# Nanobody designs against the Type ISP restriction-modification enzyme LLaBIII C-terminal specificity domain-containing protein

Target: MNFDQKLWKKLKALAKDKAHGEPDEIATFDYIYGVLHCPKYRETYAEFLKSDFPRIPWPSSPEEFWSVAEKGGMLRRLHLMEADAVGDTPYPFKGAGDNAVDKPRFEKGKVFINAVQYFDNVPEVAWNFIIGGYQPAQKWLKDRKGRALSFDDVKHYQKIVKILAETDRIMRTIEMDLSGGVEASG

Starting nanobody (both chains numbered sequentially): QVQLQESGGGLVQAGGSLRLSCAAAGRTFSALNMGWFRQAPGKEREFVGTMFRFASRTYYADSVKGRFIISRDNAKNTVYLQMNSLKPEDTAVYYCAAPGFFSLGIVEAAYWGQGTQVTVSS

A model of the two together, with the target as the first chain:
């Protein structure tokens, strides 16, 4: 455990409840991961996201800790691409062609990789999702301009779309009371 | 921007060990989550392991858990993948990746290395 031991003891005490006991290292990581994906946190403390040791608010209650940790754990499994976390990728790839990427764009639920070939049923929130100053669904295609997508590339992009849509959905469910501010986490 | 360069790949007998290095150049190395991915011929790129910057926590794919160890040296801006008890199915091009600030990087890493080949002979 690389947490400051004094801060670690305080966190465990704040989070302990009868239903869950004390958090272990995974639950603590999941709380932190959930906080970093909390929309209110990201709006309020965006500068902390740039530092090596972002300041993480203490949970206002054990209920808040475990609720946020649950969401963080869902995001962790999703972002590690665990098969049962990703689930179905219902974004069929359509159109005849050589799979070459040219001027990718979004139109009414379709992500065109070129003039005629596209991924269908793509949620607009996945296409527009922004993280770390860029849009992964768009950047992935732009980085492949002038190249032909393999069958594996097509399957991978379908997973990217699903993961971004689910990330957006899960993030919107993360609630925290930030009125007490944040502590230096060092 | 961050530039990543892998090294240390090669040919090794089953049961052997290799240590891969990933040197990072650019601004905020210590602010990056660092990950390792691999891709065997004809297969999808798969997650190997990651190290979170703010907790120094490591996570590994089940297929490598207990055999592979990720470490880093912030003074050298380098992440390592120690691969022990290697198996022929570990044969792949190994990539170092930095998924940006908050993500574990599996979906779409913001920065990728060029890859280093690891071949495990039986």
């Amino acid at each position: 455990m690389n947490f400051d031991q004094k801060l670690w003891k305080k966190l465990k005490a704040l989070a302990k409840d009868k239903a869950h006991g004390e958090p272990d290292e995974i639950a603590t990581f999941d709380y932190i991961y959930g906080v970093l994906h909390c929309p209110k946190y990201r709006e309020t403390y965006a500068e902390f996201l740039k530092s090596d040791f972002p300041r993480i608010p203490w949970p206002s209650s054990p209920e808040e800790f475990w609720s946020v940790a649950e969401k963080g754990g869902m995001l962790r499994r999703l972002h590690l691409m665990e098969a049962d976390a990703v689930g179905d990728t219902p974004y069929p790839f359509k159109g005849a062609g050589d799979n070459a990427v040219d001027k990718p764009r979004f139109e009414k639920g379709k992500v065109f990789i070129n003039a005629v070939q596209y991924f269908d049923n793509v949620p607009e929130v996945a296409w527009n999702f922004i993280i770390g100053g860029y849009q992964p669904a768009q950047k992935w295609l732009k980085d492949r301009k002038g190249r032909a997508l393999s069958f594996d590339d097509v399957k991978h992009y379908q997973k990217i779309v699903k993961i971004l849509a689910e990330t957006d959905r899960i993030m919107r469910t993360i609630e925290m009371d930030l009125s007490g501010g944040v502590e230096a986490s060092g | 921007q961050v530039q990543l360069q892998e090294s240390g790949g090669g040919l090794v007998q089953a049961g052997g060990s290799l240590r891969l290095s990933c040197a990072a150049a650019g601004r905020t190395f210590s602010a990056l989550n660092m990950g390792w991915f691999r891709q065997a011929p004809g297969k999808e790129r798969e997650f190997v392991g990651t190290m979170f910057r703010f907790a120094s926590r490591t996570y590994y794919a089940d297929s490598v858990k207990g055999r592979f160890i990720i470490s880093r040296d912030n003074a050298k801006n380098t992440v390592y993948l120690q691969m022990n008890s290697l198996k022929p199915e570990d044969t792949a091009v190994y990539y170092c990746a930095a998924p940006g600030f908050f993500s574990l990087g599996i979906v779409e890493a913001a920065y990728w290395g060029q890859g280093t080949q690891v071949t495990v002979s039986s």

All structures and outcomes here come from prediction, and no binding has been measured.

## F54V/R57I/V107A/A110G

This design ranks better than the start and becomes the template. The start has no reliable placement, whereas CDR2's V54 now meets target I32 and P54, and I57 meets target T28, F29 and I32. Aliphatic side chains plausibly suit this largely hydrophobic patch, though no mutation is isolated. In CDR3, A107 makes no consistent contact and G110 grazes target Y134.

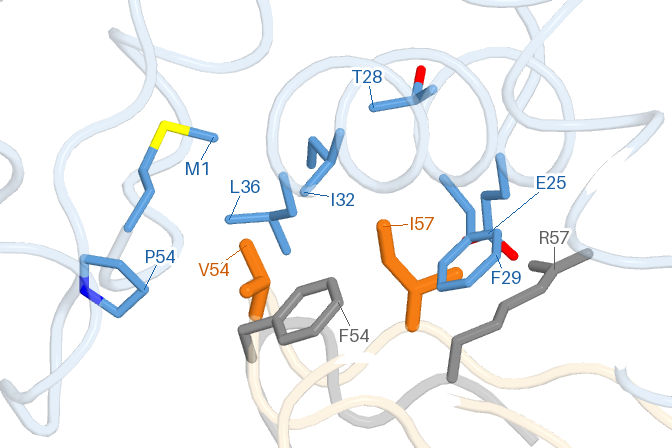
F54V/R57I near target F29, I32 and P54, with old side chains gray, new ones orange and target residues blue. Throughout, dashed lines are the polar contacts of just the one model drawn; a bond that most other predictions lack is treated as absent in the text.

## T28S/R53K

The pair brings a predicted gain and is carried forward. CDR1 position 28 stays off the interface, while CDR2's K53 trades arginine's contact with target P54 for a hydrogen bond to the target's D52 backbone. The pose shifts, and framework E44 forms salt bridges with target K155 and K159. These polar contacts may explain the gain.

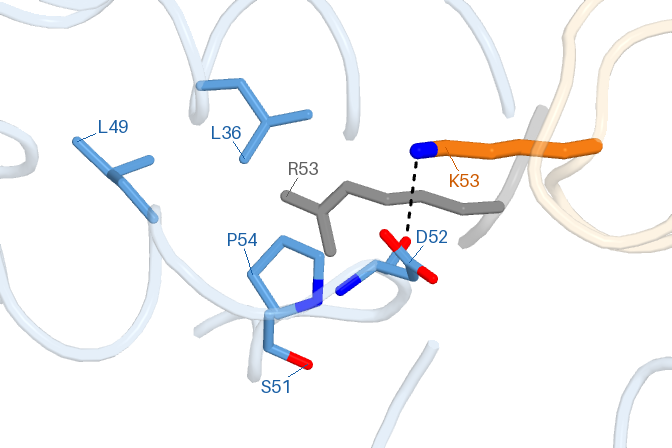
R53K beside target D52 and P54.

## S30T/G105D

The design ranks worse. CDR1's T30 newly brushes target L49 through D52, and CDR3's D105 presses on target H79, which glycine only grazed. The pose moves and binder E44 loses its salt bridges, perhaps outweighing those additions.

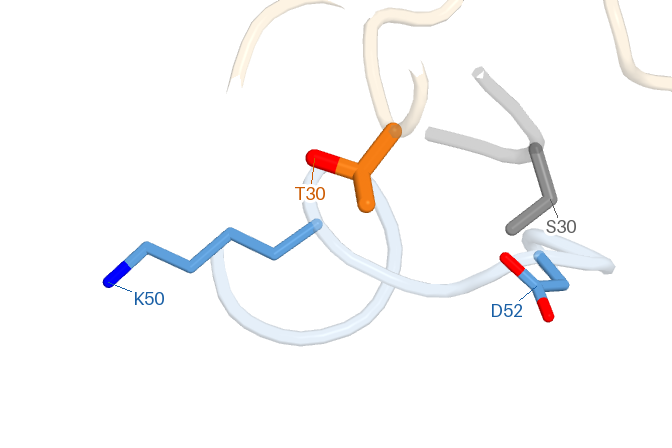
S30T near target K50 and D52, with the old binder overlaid on the new pose.

## A107V

Restoring valine in CDR3 is a predicted loss. The template's A107 touches target M81 and hydrogen-bonds through its backbone to target H156. Valine contacts target I160 instead, in a shifted pose lacking binder E44's bridge to target K155. Its branched side chain may fit less easily here.

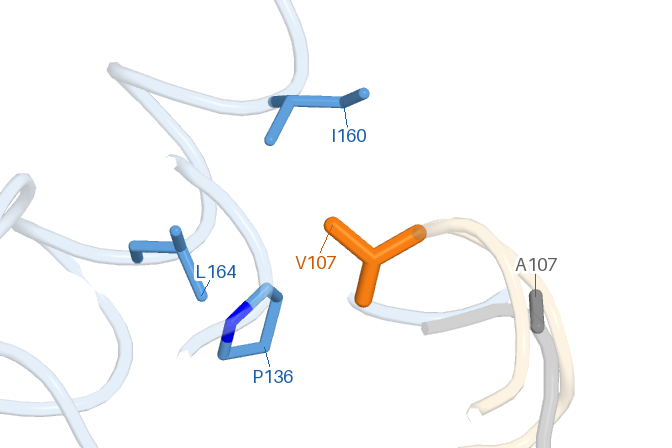
A107V near target P136, I160 and L164, with the old binder overlaid on the new pose.

## S30L/L104Y

This combination ranks worse. Position 30 makes no lasting contact either way, but CDR3's L104 lies against target F29, Y33 and R76, and tyrosine keeps none of these. The pose changes and binder E44's salt bridges go. The larger, more polar ring probably suits leucine's site poorly.

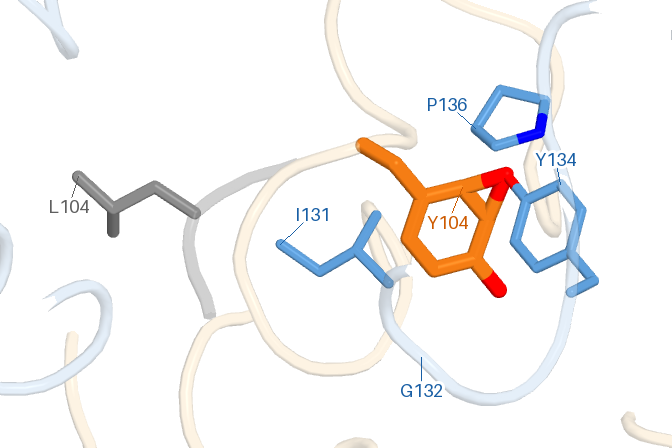
L104Y with target I131, G132, Y134 and P136, the old binder overlaid on the new pose.

## I106E

A predicted gain makes this the new template. CDR3's I106 only skims target H79 and L80, and glutamate is similarly peripheral, near target H79, M81 and H156. The pose adjusts, bringing binder V54 onto target L36 and P54. Local contacts do not explain the gain, though a charged group may suit a position with little burial.

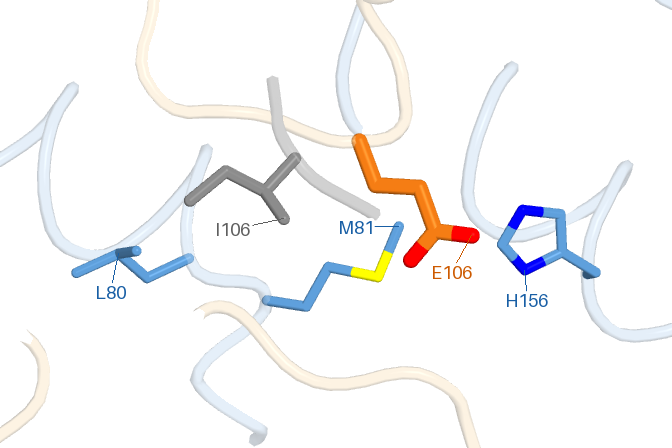
I106E near target L80, M81 and H156.

## T58I/A109F

The design ranks far worse. CDR2's T58 hydrogen-bonds to the target's N2 backbone, while isoleucine, lacking a hydroxyl, makes only glancing contact. In CDR3, F109 forms a backbone hydrogen bond to target Y134, which alanine merely brushed, but A107 leaves target I163. Either mutation could be responsible.

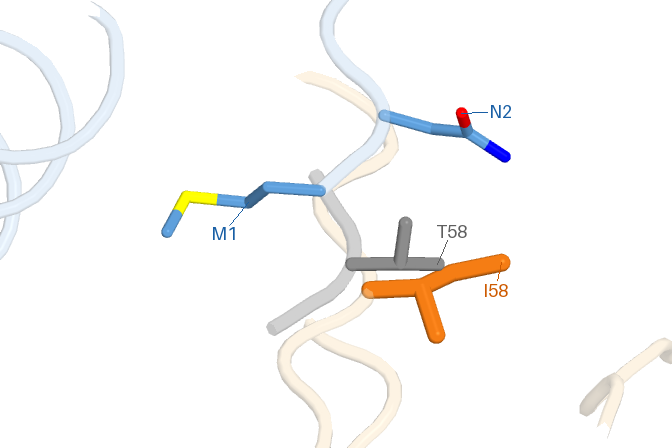
T58I beside target M1 and N2.

## F101A/A109F

The result is a large predicted loss. CDR3's F101 lightly touches target I131 and G132, and alanine retains only G132. F109, like A109, just skims target Y134. These small changes do not explain the drop, although its recurrence casts suspicion on A109F.

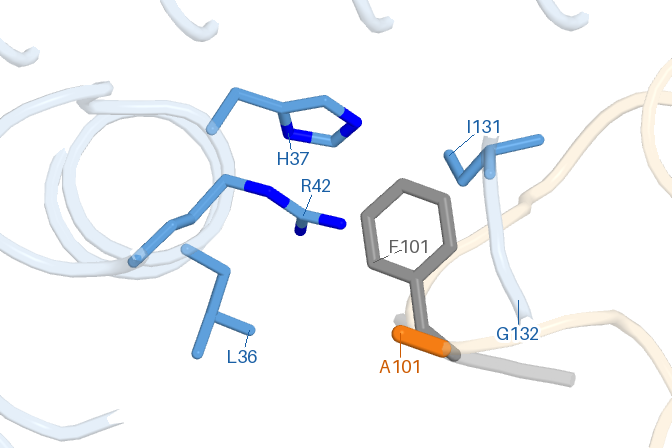
F101A near target L36, I131 and G132.

## F101V/A107M

These CDR3 mutations rank far worse. V101 contacts target L49 instead of I131 and G132. M107 keeps alanine's contact with target I163, exchanges I160 for P136, and makes a backbone hydrogen bond to target Y134. The pose shifts, breaking binder G110's backbone bond to target K139. Methionine's length may displace the loop, or the missing ring may matter.

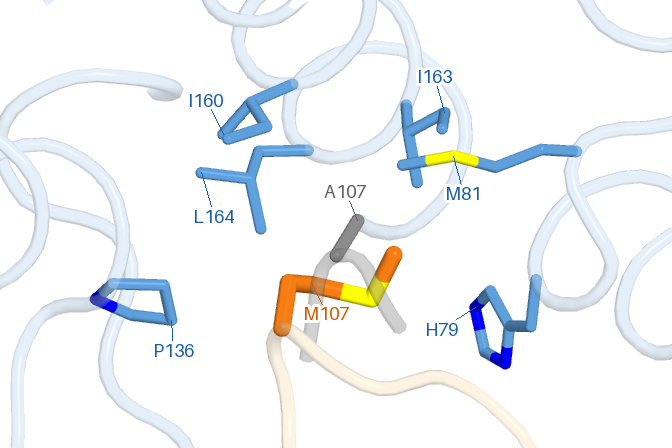
A107M among target P136, I160 and I163.

## I57W/F101T

The predicted loss is large. CDR2's W57 keeps isoleucine's contacts with target F3 and F29 but swaps I32 for M1, while binder V54 leaves target L36 and I56. T101 gives up target I131 and G132 and only grazes L49. Tryptophan may crowd CDR2, but every replacement of F101 has also accompanied a steep fall.

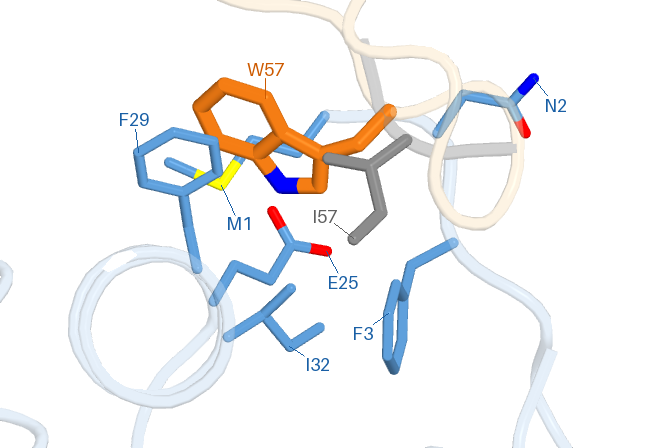
I57W near target M1, F3, F29 and I32.

## E106L

Leucine ranks worse than glutamate. It rests against target L80, a closer contact than any glutamate makes, yet the pose shifts and binder V54 loses target L36, P54 and I56. Both leucine and isoleucine trail glutamate, suggesting that hydrophobic side chains here favor a poorer overall placement.

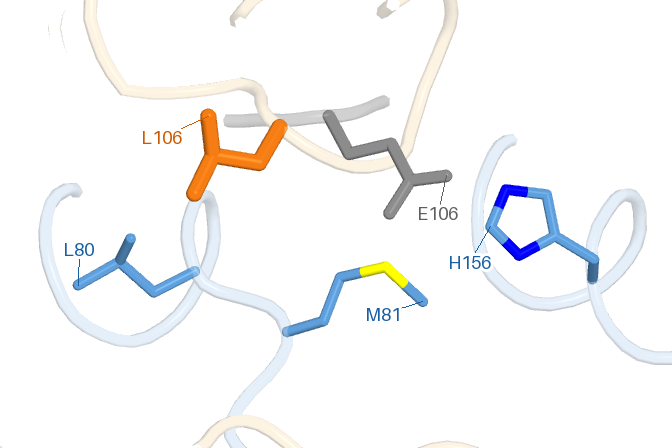
E106L near target L80, M81 and H156.

## F52Y/S103N

This design ranks far worse and cannot be placed reliably. In the template, CDR2's F52 sits against target F29 and Y33, and CDR3's S103 skims target Y33, H79 and I131. An added hydroxyl or a larger amide might be hard to accommodate, but their effects cannot be separated.

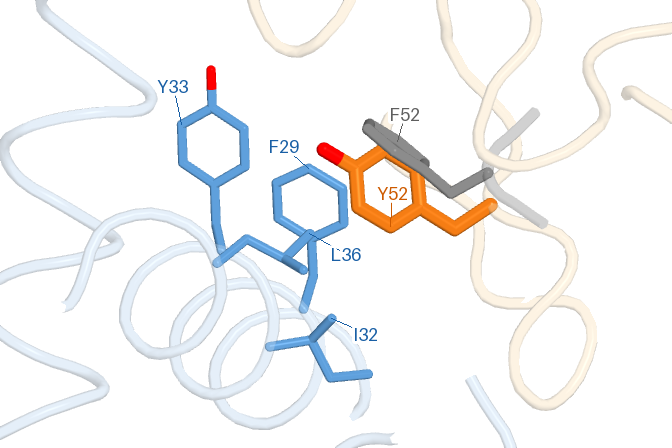
F52Y near target F29, I32 and Y33.

## S30L/A107G

A large predicted loss follows, again without a dependable pose. Binder S30 had only brushed target D52, whereas A107 had nestled against target I160 and I163. Glycine removes that methyl group and may loosen CDR3, although S30L also appeared in an earlier loss.

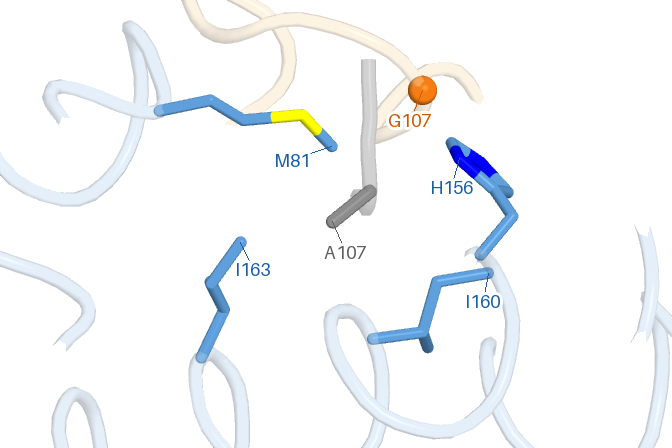
A107G near target I160 and I163, with the variant overlaid on the earlier design's pose.

## L32E/Y111R

The pair ranks far worse. CDR1 position 32 stays clear of the target. CDR3's Y111 lies against target Y134, while arginine forms a salt bridge with target D143 but approaches the like-charged K139. The pose shifts, and binder E44 loses target K159. Lost aromatic packing and repulsion may outweigh the new bridge.

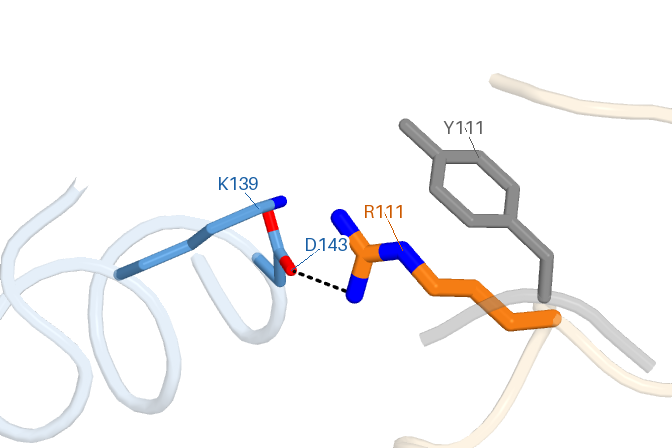
Y111R near target K139 and D143, with the old binder overlaid on the new pose.

## F102D/G105F

This CDR3 pair ranks better and is kept. D102 only grazes target Y33 and L36, giving up phenylalanine's packing against L36, which binder F52 and F101 now take over. Where glycine skimmed target H79, F105 engages H79, I160, I163 and L164. Covering that hydrophobic surface is the likeliest benefit, though neither mutation is tested alone.

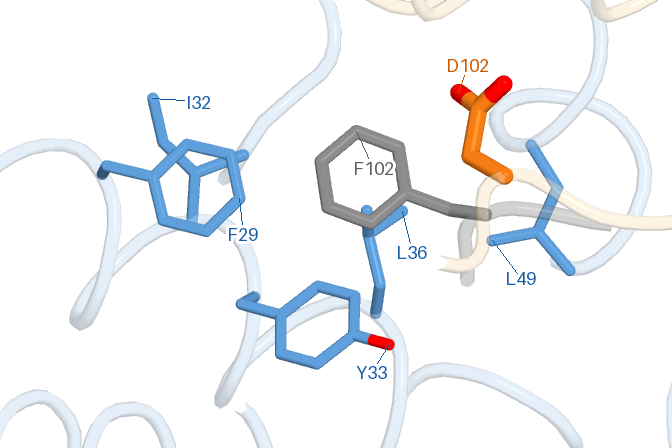
F102D near target Y33 and L36.

## F54V/R57I/V107A/A110G with T28S/R53K, I106E and F102D/G105F

Together these mutations give the best design, which ranks far better than the start and has a confidently predicted interface.

Final nanobody: QVQLQESGGGLVQAGGSLRLSCAAAGRSFSALNMGWFRQAPGKEREFVGTMFKVASITYYADSVKGRFIISRDNAKNTVYLQMNSLKPEDTAVYYCAAPGFDSLFEAEAGYWGQGTQVTVSS

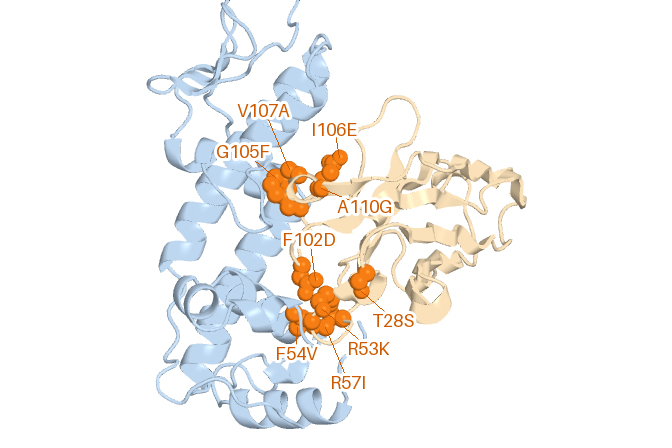
The final complex, target pale blue and binder pale orange, with side chains changed from the start as orange spheres.

## What the target wants

The predictions favor hydrophobic coverage of the target's helical surface. Binder F52, V54, I57, Y59 and L104 share the patch around target F29, I32 and Y33, with aromatics at 52 and 59 and aliphatics at the others. Binder F47, Y59 and L104 cover target L80. Aromatic F101 reaches target L36, H37, R42 and I131, while F105 spans target H79, I160, I163 and L164 beside the small A107.

Polar contacts complete the interface. Binder E44 pairs with target K159, K53 bonds to the target's K50 backbone, and the backbone of binder residues 108 to 110 bonds to target Y134.

Single mutations support glutamate over isoleucine or leucine at 106, and alanine over valine at 107. With less certainty, because the evidence comes from pairs, the predictions disfavor shrinking F101, enlarging I57, L104 or A109, methionine or glycine at 107, and T58I, F52Y/S103N or Y111R. An added local contact often accompanies a predicted loss when the pose moves and other contacts break.